# Side-chain substitutions in a minibinder against a type-4 uracil-DNA glycosylase

Target sequence: MKYCDITSNLIRNFLEWERETVYPELVLPGFSDLEKLSRQVEKCRKCPLGETRIRAVFGQGNPAARIMFVGEGPGYQEDHQGLPFVGRAGQLLDNLLKEVGLKRSDVYITNVVKCHPMVDPANPEKRGNDRPPHPEEVQACWPYLQQQISVIKPKVICALGAVAGQTLTGLAIPLGQMRRQLYDFSGIPLLVTYHPAAILRNDNLLPLCLQDFRRLLQIVK

Starting binder, 84 residues: ESAAQRAFKIIIQKLKEFLDRLLRYSPDDADEIEELKEMLDEIEDEVSGDPTEEELEELAERLYEIQARIKRLNKRIIEKLRSQ

The target is a type-4 uracil-DNA glycosylase from an Elusimicrobiota bacterium, possibly one domain of the full protein. The site includes a hydrophobic helical face (Leu10, Phe14, Trp17), a stretch running through Glu25, Leu28 and Phe31 to Glu35 and Glu42, and the regions around Gln60 and Ser105. The binder meets it mainly with helices 1 and 3 and the loop after helix 1.

All structures and binding effects below, however plausible, are computed and have not been measured. Every substitution is in the binder. Each mutant is built from and compared with the reference, the best design up to that point, which is initially the starting binder.

## Arg21→Met/Arg24→Trp

The Arg21→Met/Arg24→Trp mutant is predicted to bind worse. In the reference, these helix 1 arginines form salt bridges, Arg21 with target Glu25 and Arg24 with target Glu35 and Glu42. Met21 finds no lasting partner, while Trp24 lies against target Gln60. Removing positive charge opposite an acidic surface probably explains the loss, though the two effects cannot be separated. The reference stays.

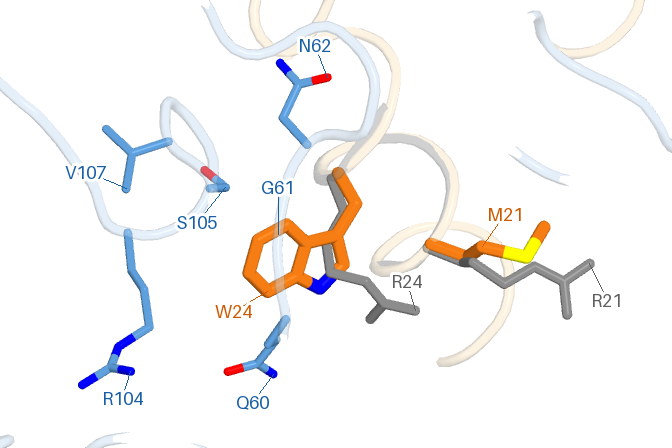
Arg24→Trp and Arg21→Met near target Gln60, Gly61, Asn62 and Arg104, with the old binder laid onto the new pose, old side chains gray, new ones orange and target residues blue. The close-ups each come from a single predicted structure, whose polar contacts are dashed; the description keeps to bonds found in a majority of the models.

## Tyr25→Phe/Gln67→Arg

Tyr25→Phe/Gln67→Arg is computed to be unfavorable. At the end of helix 1, Phe25 keeps the tyrosine's contacts with target Phe31 and Pro63 but has no hydroxyl to hydrogen-bond with target Glu35. In helix 3, Arg67 remains beside target Asn13 and Trp17, while binder Asn74 loses its hold on target Thr21. Either substitution could be responsible, and neither is kept.

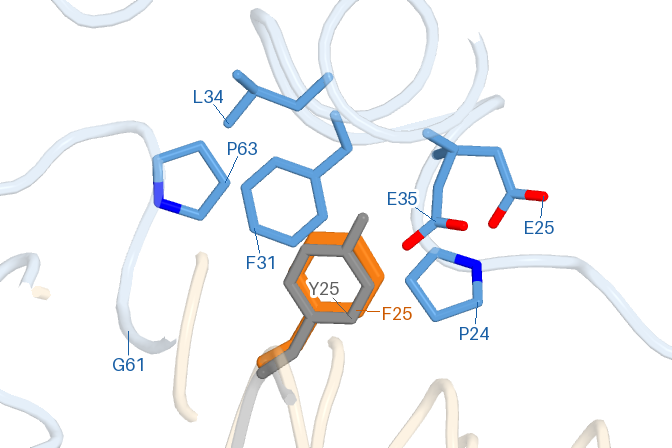
Tyr25→Phe among target Pro24, Phe31, Glu35 and Pro63.

## Glu17→Lys/Leu23→Ala

With Glu17→Lys/Leu23→Ala, both in helix 1, the modelled interaction gets stronger. Neither Glu17 nor Lys17 makes a persistent target contact. Ala23 gives up the leucine's contact with target Leu83 but retains the backbone hydrogen bond to target Gln60. Binder Asp20 gains a salt bridge with target Arg55, although binder Lys37 also approaches that like charge. The helix may settle slightly differently, but this mutant alone cannot assign the credit. It becomes the reference.

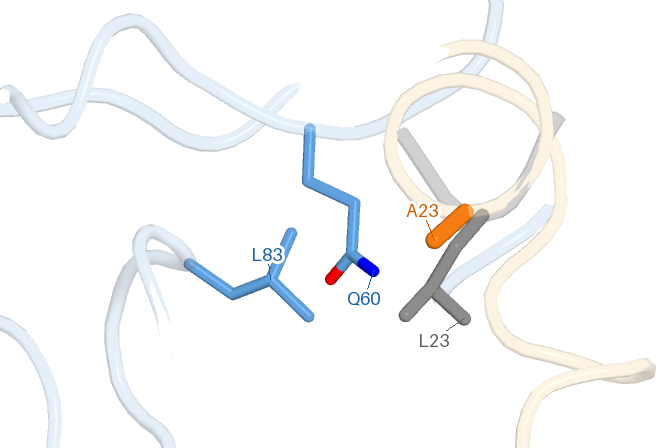
Leu23→Ala beside target Gln60 and Leu83.

## Ala3→Ile

Ala3→Ile leaves predicted binding essentially unchanged. Near the start of helix 1, the alanine only grazes target Thr7, whereas isoleucine rests against it. Binder Ala4 and Glu53 also pick up contacts with target Tyr3 and Met1. Extra contact at this edge of the interface appears to be worth little, and Ala3 is retained.

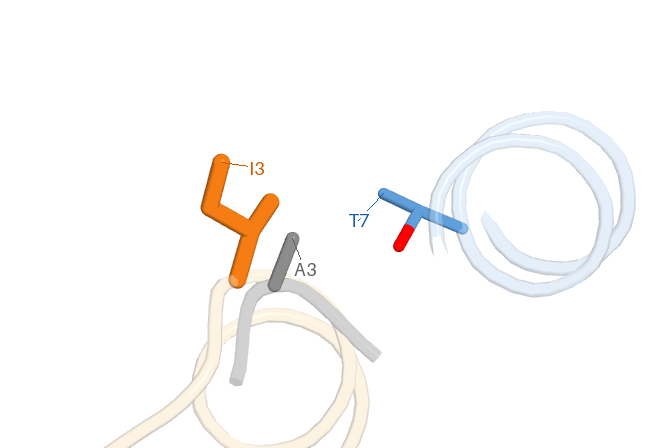
Ala3→Ile next to target Thr7.

## Tyr25→Ser

Tyr25→Ser gives a large predicted loss. The tyrosine lies against target Phe31, Glu35 and Pro63 and hydrogen-bonds to Glu35. Serine only brushes target Phe31, Gly61 and Asn62, and the salt bridges of binder Asp20 and Arg21 with target Arg55 and Glu25 disappear. A hydroxyl seems of little use without the ring that fills this space and carries it to the carboxylate. Tyr25 stays.

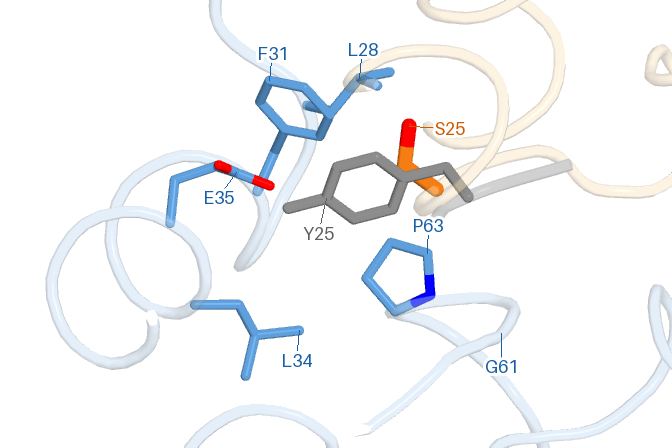
Tyr25→Ser with target Phe31, Glu35, Gly61 and Pro63.

## Tyr25→Thr

The Tyr25→Thr mutant is predicted to bind much worse. Threonine, one methyl group larger than serine, contacts target Phe31 but reaches neither Glu35 nor Pro63. Binder Asp20 again parts from target Arg55. This supports the inference that the position needs aromatic bulk and length, and the reference is unchanged.

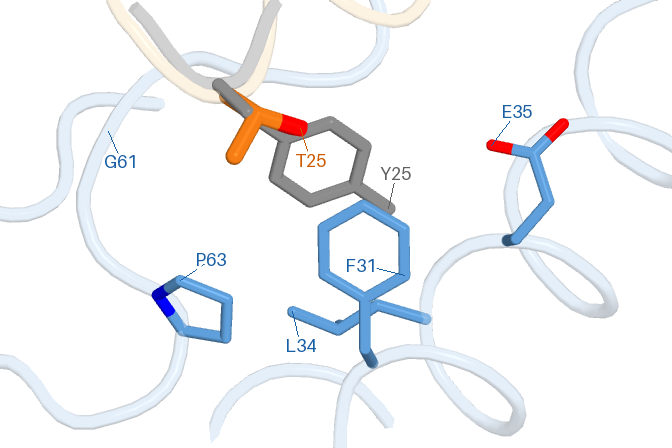
Tyr25→Thr with target Phe31, Glu35 and Pro63.

## Arg24→Ile/Asn74→His

Arg24→Ile/Asn74→His is predicted to destabilize the complex substantially. Ile24 preserves the backbone hydrogen bond with target Gly61 but loses the arginine's salt bridges to target Glu35 and Glu42 and its hydrogen bond to target Ser38. In helix 3, His74 engages target Thr21 much as asparagine does. The contacts point toward position 24, without isolating it. Both substitutions are discarded.

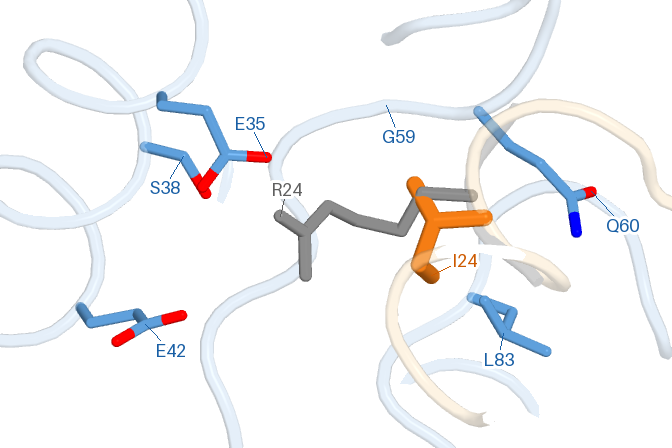
Arg24→Ile facing target Glu35, Ser38, Glu42 and Gln60.

## Leu22→Gly

For Leu22→Gly, the modelled interaction gets weaker. The leucine makes only marginal contact with target Glu25, and glycine makes none that persists, so direct contacts explain little. Glycine may loosen helix 1 between the residues that face the acidic patch. Consistent with a local shift, binder Tyr25 no longer lies against target Glu35, and binder Arg21 approaches the like-charged target Arg39. Leu22 is kept.

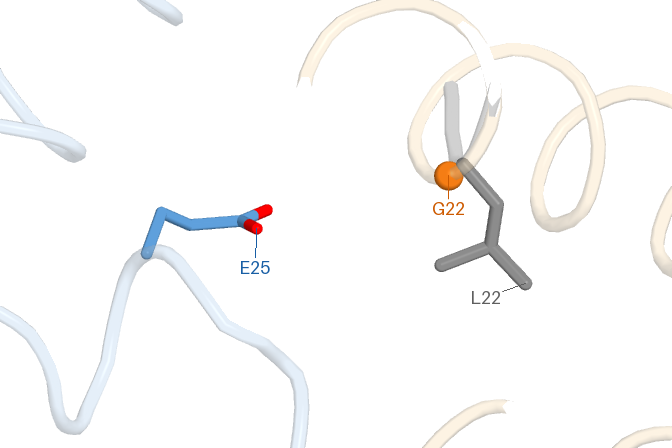
Leu22→Gly near target Glu25.

## Ala3→Lys/Arg24→Lys

Ala3→Lys/Arg24→Lys is computed to be strongly unfavorable. Lys3, like alanine, scarcely meets target Thr7. Lys24 keeps the salt bridge to target Glu42 and the backbone bond to target Gly61, but loses target Glu35 and Ser38. Positive charge alone may be insufficient, since a lysine amine cannot span several partners as a guanidinium group can. A contribution from Lys3 is not excluded, and the reference stands.

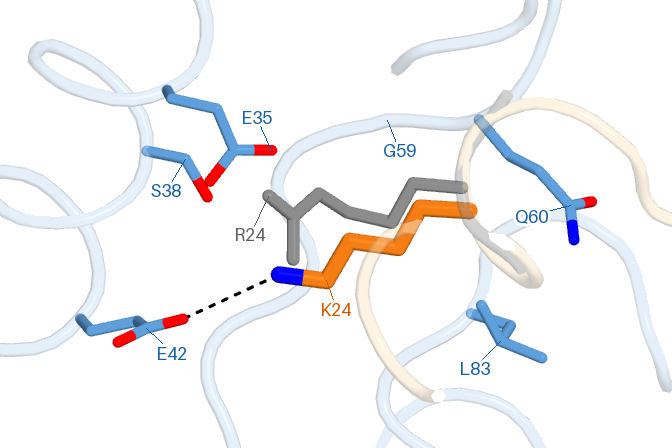
Arg24→Lys facing target Glu35, Ser38 and Glu42.

## Ala23→Leu

Ala23→Leu, which restores the starting residue while keeping Lys17, is predicted to bind worse. Leucine regains its contact with target Leu83, but binder Asp20 and Arg24 lose their salt bridges with target Arg55 and Glu42. The larger side chain may hold helix 1 away from these partners. This single substitution shows that the predictions prefer alanine here, and it stays in the reference.

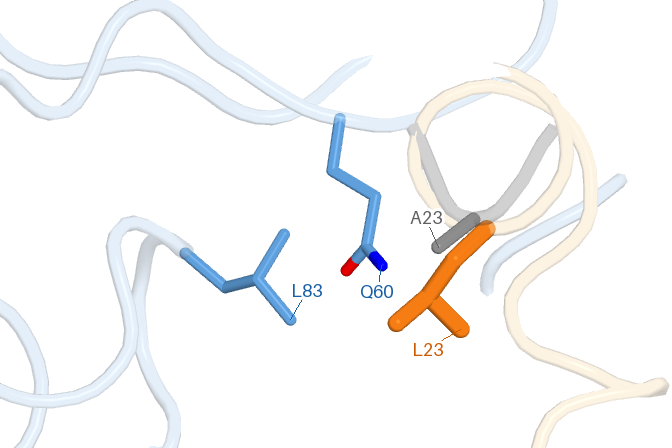
Ala23→Leu beside target Gln60 and Leu83.

## Gln67→Ala/Asn74→Gln

Gln67→Ala/Asn74→Gln is computed to be about neutral. Ala67 loses the hydrogen bond to target Asn13 but keeps its backbone bond and contact with target Trp17. Gln74 reproduces the asparagine's hydrogen bond to the backbone of target Thr21. Unless opposing effects cancel, these helix 3 positions tolerate some variation. The pair is not carried forward.

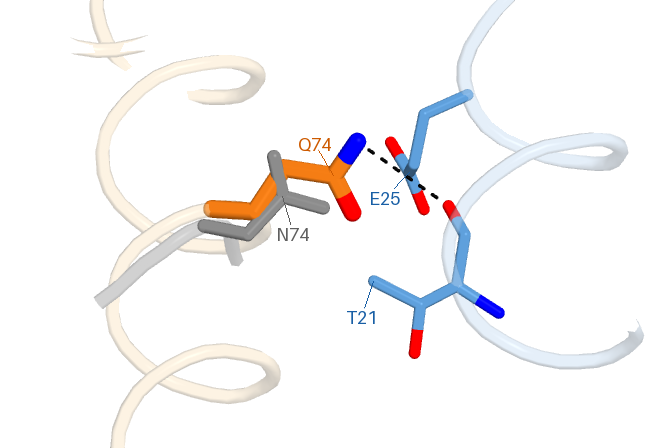
Asn74→Gln near target Thr21 and Glu25.

## Arg21→His

A predicted loss follows Arg21→His. Histidine contacts target Phe31 and hydrogen-bonds to target Glu35, but the arginine's salt bridge with target Glu25 is gone. Binder Ile78 also separates from target Glu25 and Leu28. A short, largely neutral ring seems a poor replacement for a long cation among these glutamates, as the methionine tried here may also be. Arg21 remains.

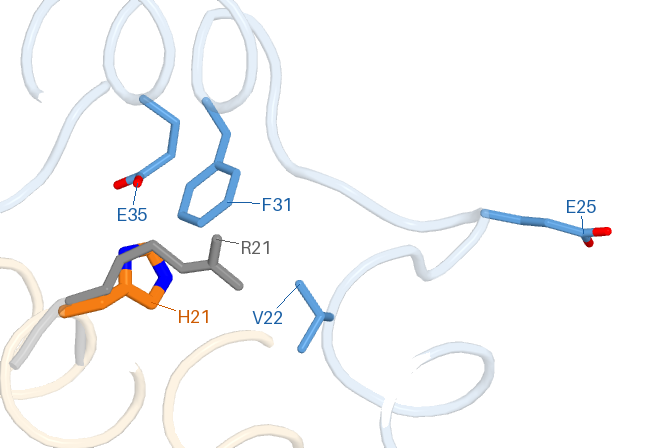
Arg21→His among target Val22, Glu25, Phe31 and Glu35.

## Arg24→His

With Arg24→His, the modelled interaction becomes much weaker. Histidine only skims target Gln60 and Gly61, abandoning the arginine's bonds to target Glu35, Ser38 and Glu42. Binder Tyr25 also loses its hydrogen bond to target Glu35. This mutant isolates position 24 and, with the tryptophan, isoleucine and lysine mutants, suggests a need for both the charge and the forked head of arginine. The reference keeps Arg24.

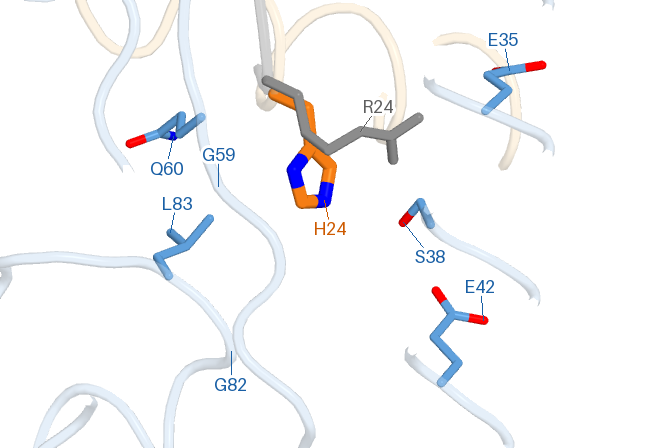
Arg24→His facing target Glu35, Ser38, Glu42 and Gln60.

## Arg82→Ala

Arg82→Ala is predicted to stabilize the complex. Near the end of helix 3, the arginine leans on target Leu28 without forming a salt bridge, whereas alanine hardly reaches it. The interface rearranges: binder Phe18 and Arg21 gain contact with target Tyr23, and binder Tyr25 meets target Pro24 while leaving Pro63. Removing a bulky charge beside a hydrophobic residue may permit a better fit, though the contacts do not establish this. The mutant becomes the reference.

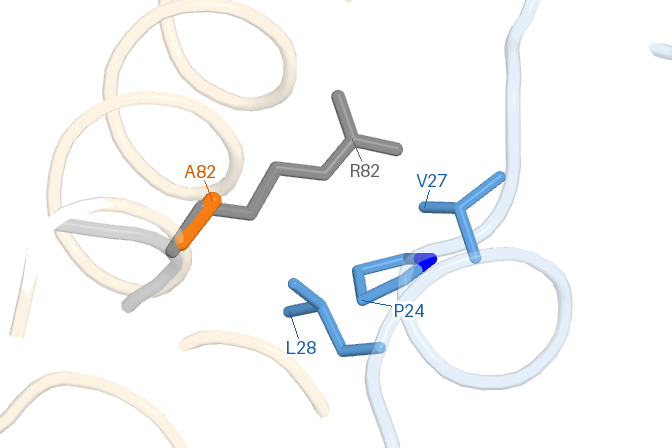
Arg82→Ala near target Pro24, Val27 and Leu28.

## Leu81→Gly

Leu81→Gly is computed to be highly unfavorable. In the reference, this helix 3 leucine nestles against target Leu28, Phe31 and Asn62. The mutant cannot be placed on the target with confidence, so its contacts cannot be interpreted. Glycine probably removes a hydrophobic anchor and may also fray the helix end. Leu81 is retained.

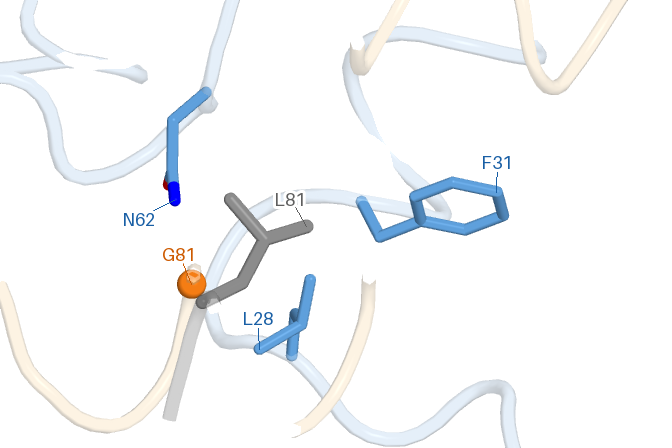
Leu81→Gly with target Leu28, Phe31 and Asn62.

## Leu22→Ala/Pro27→Glu

The Leu22→Ala/Pro27→Glu mutant is predicted to bind far worse. Ala22 contacts target Pro24, which leucine only grazes. Pro27, in the loop after helix 1, sits against target Gln60, Arg104 and Ser105, whereas Glu27 contacts only target Lys103. The backbone bond from binder Ala23 to target Gln60 also disappears. Losing proline's rigidity may unsettle the loop, but the glycine mutant shows that position 22 is sensitive too. Neither substitution is adopted.

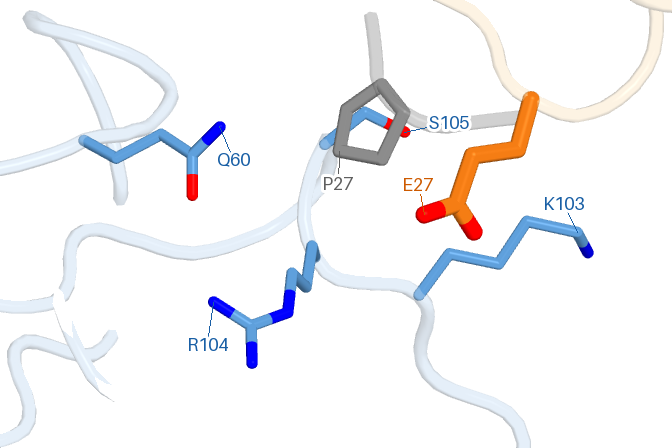
Pro27→Glu with target Gln60, Lys103, Arg104 and Ser105.

## Asp20→Glu/Tyr25→Ile

Asp20→Glu/Tyr25→Ile produces a large predicted loss. Despite its conserved charge, Glu20 in helix 1 does not maintain the salt bridge with target Arg55. Ile25 contacts target Pro24, Phe31 and Pro63 but cannot make the tyrosine's hydrogen bonds to target Glu25 and Glu35. Binder Arg21 also loses its salt bridge to Glu35. Both substitutions may contribute, and the reference is unchanged.

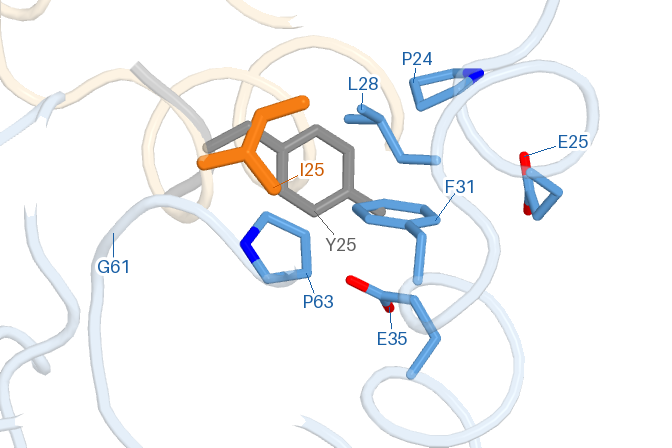
Tyr25→Ile among target Pro24, Glu25, Phe31, Glu35 and Pro63.

## The final design

The best design overall carries Glu17→Lys/Leu23→Ala/Arg82→Ala. It is predicted to bind far better than the starting binder, and its interface is modelled with confidence.

Final sequence: ESAAQRAFKIIIQKLKKFLDRLARYSPDDADEIEELKEMLDEIEDEVSGDPTEEELEELAERLYEIQARIKRLNKRIIEKLASQ

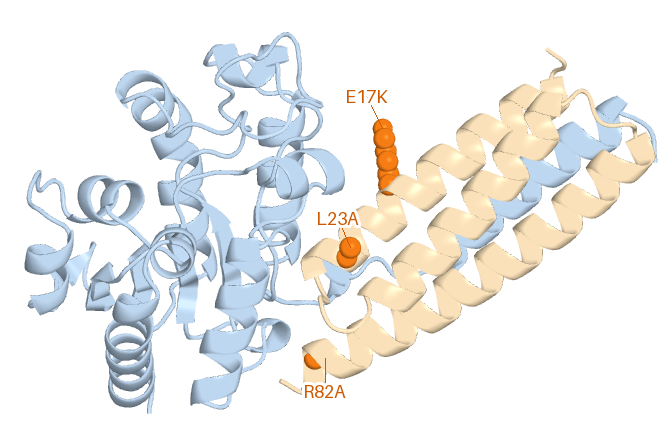
The whole final complex, with the target pale blue, the binder pale orange and the side chains that differ from the start as orange spheres.

## What the predictions favor

The predictions favor arginine at binder positions 21 and 24, facing target Glu25, Glu35 and Glu42, and tyrosine at 25, with its ring against target Phe31 and its hydroxyl within reach of the glutamates. They also favor hydrophobic Leu81 against target Leu28 and Phe31. Binder Asp20, paired with target Arg55, and Pro27, beside target Gln60, look worth keeping, although each is changed only within a pair. Binder Phe8, Ile11, Leu15, Phe18, Tyr64 and Ile70 cover the target's Leu10, Phe14 and Trp17 face, but their importance is untested.

Small side chains are preferred at binder positions 23 and 82, even at the cost of direct contact, while positions 3, 67 and 74 appear to allow some variation. The predictions argue against glycine at helical positions 22 and 81, small or branched residues at 25, and replacing either central arginine, even with a residue as similar as lysine at 24.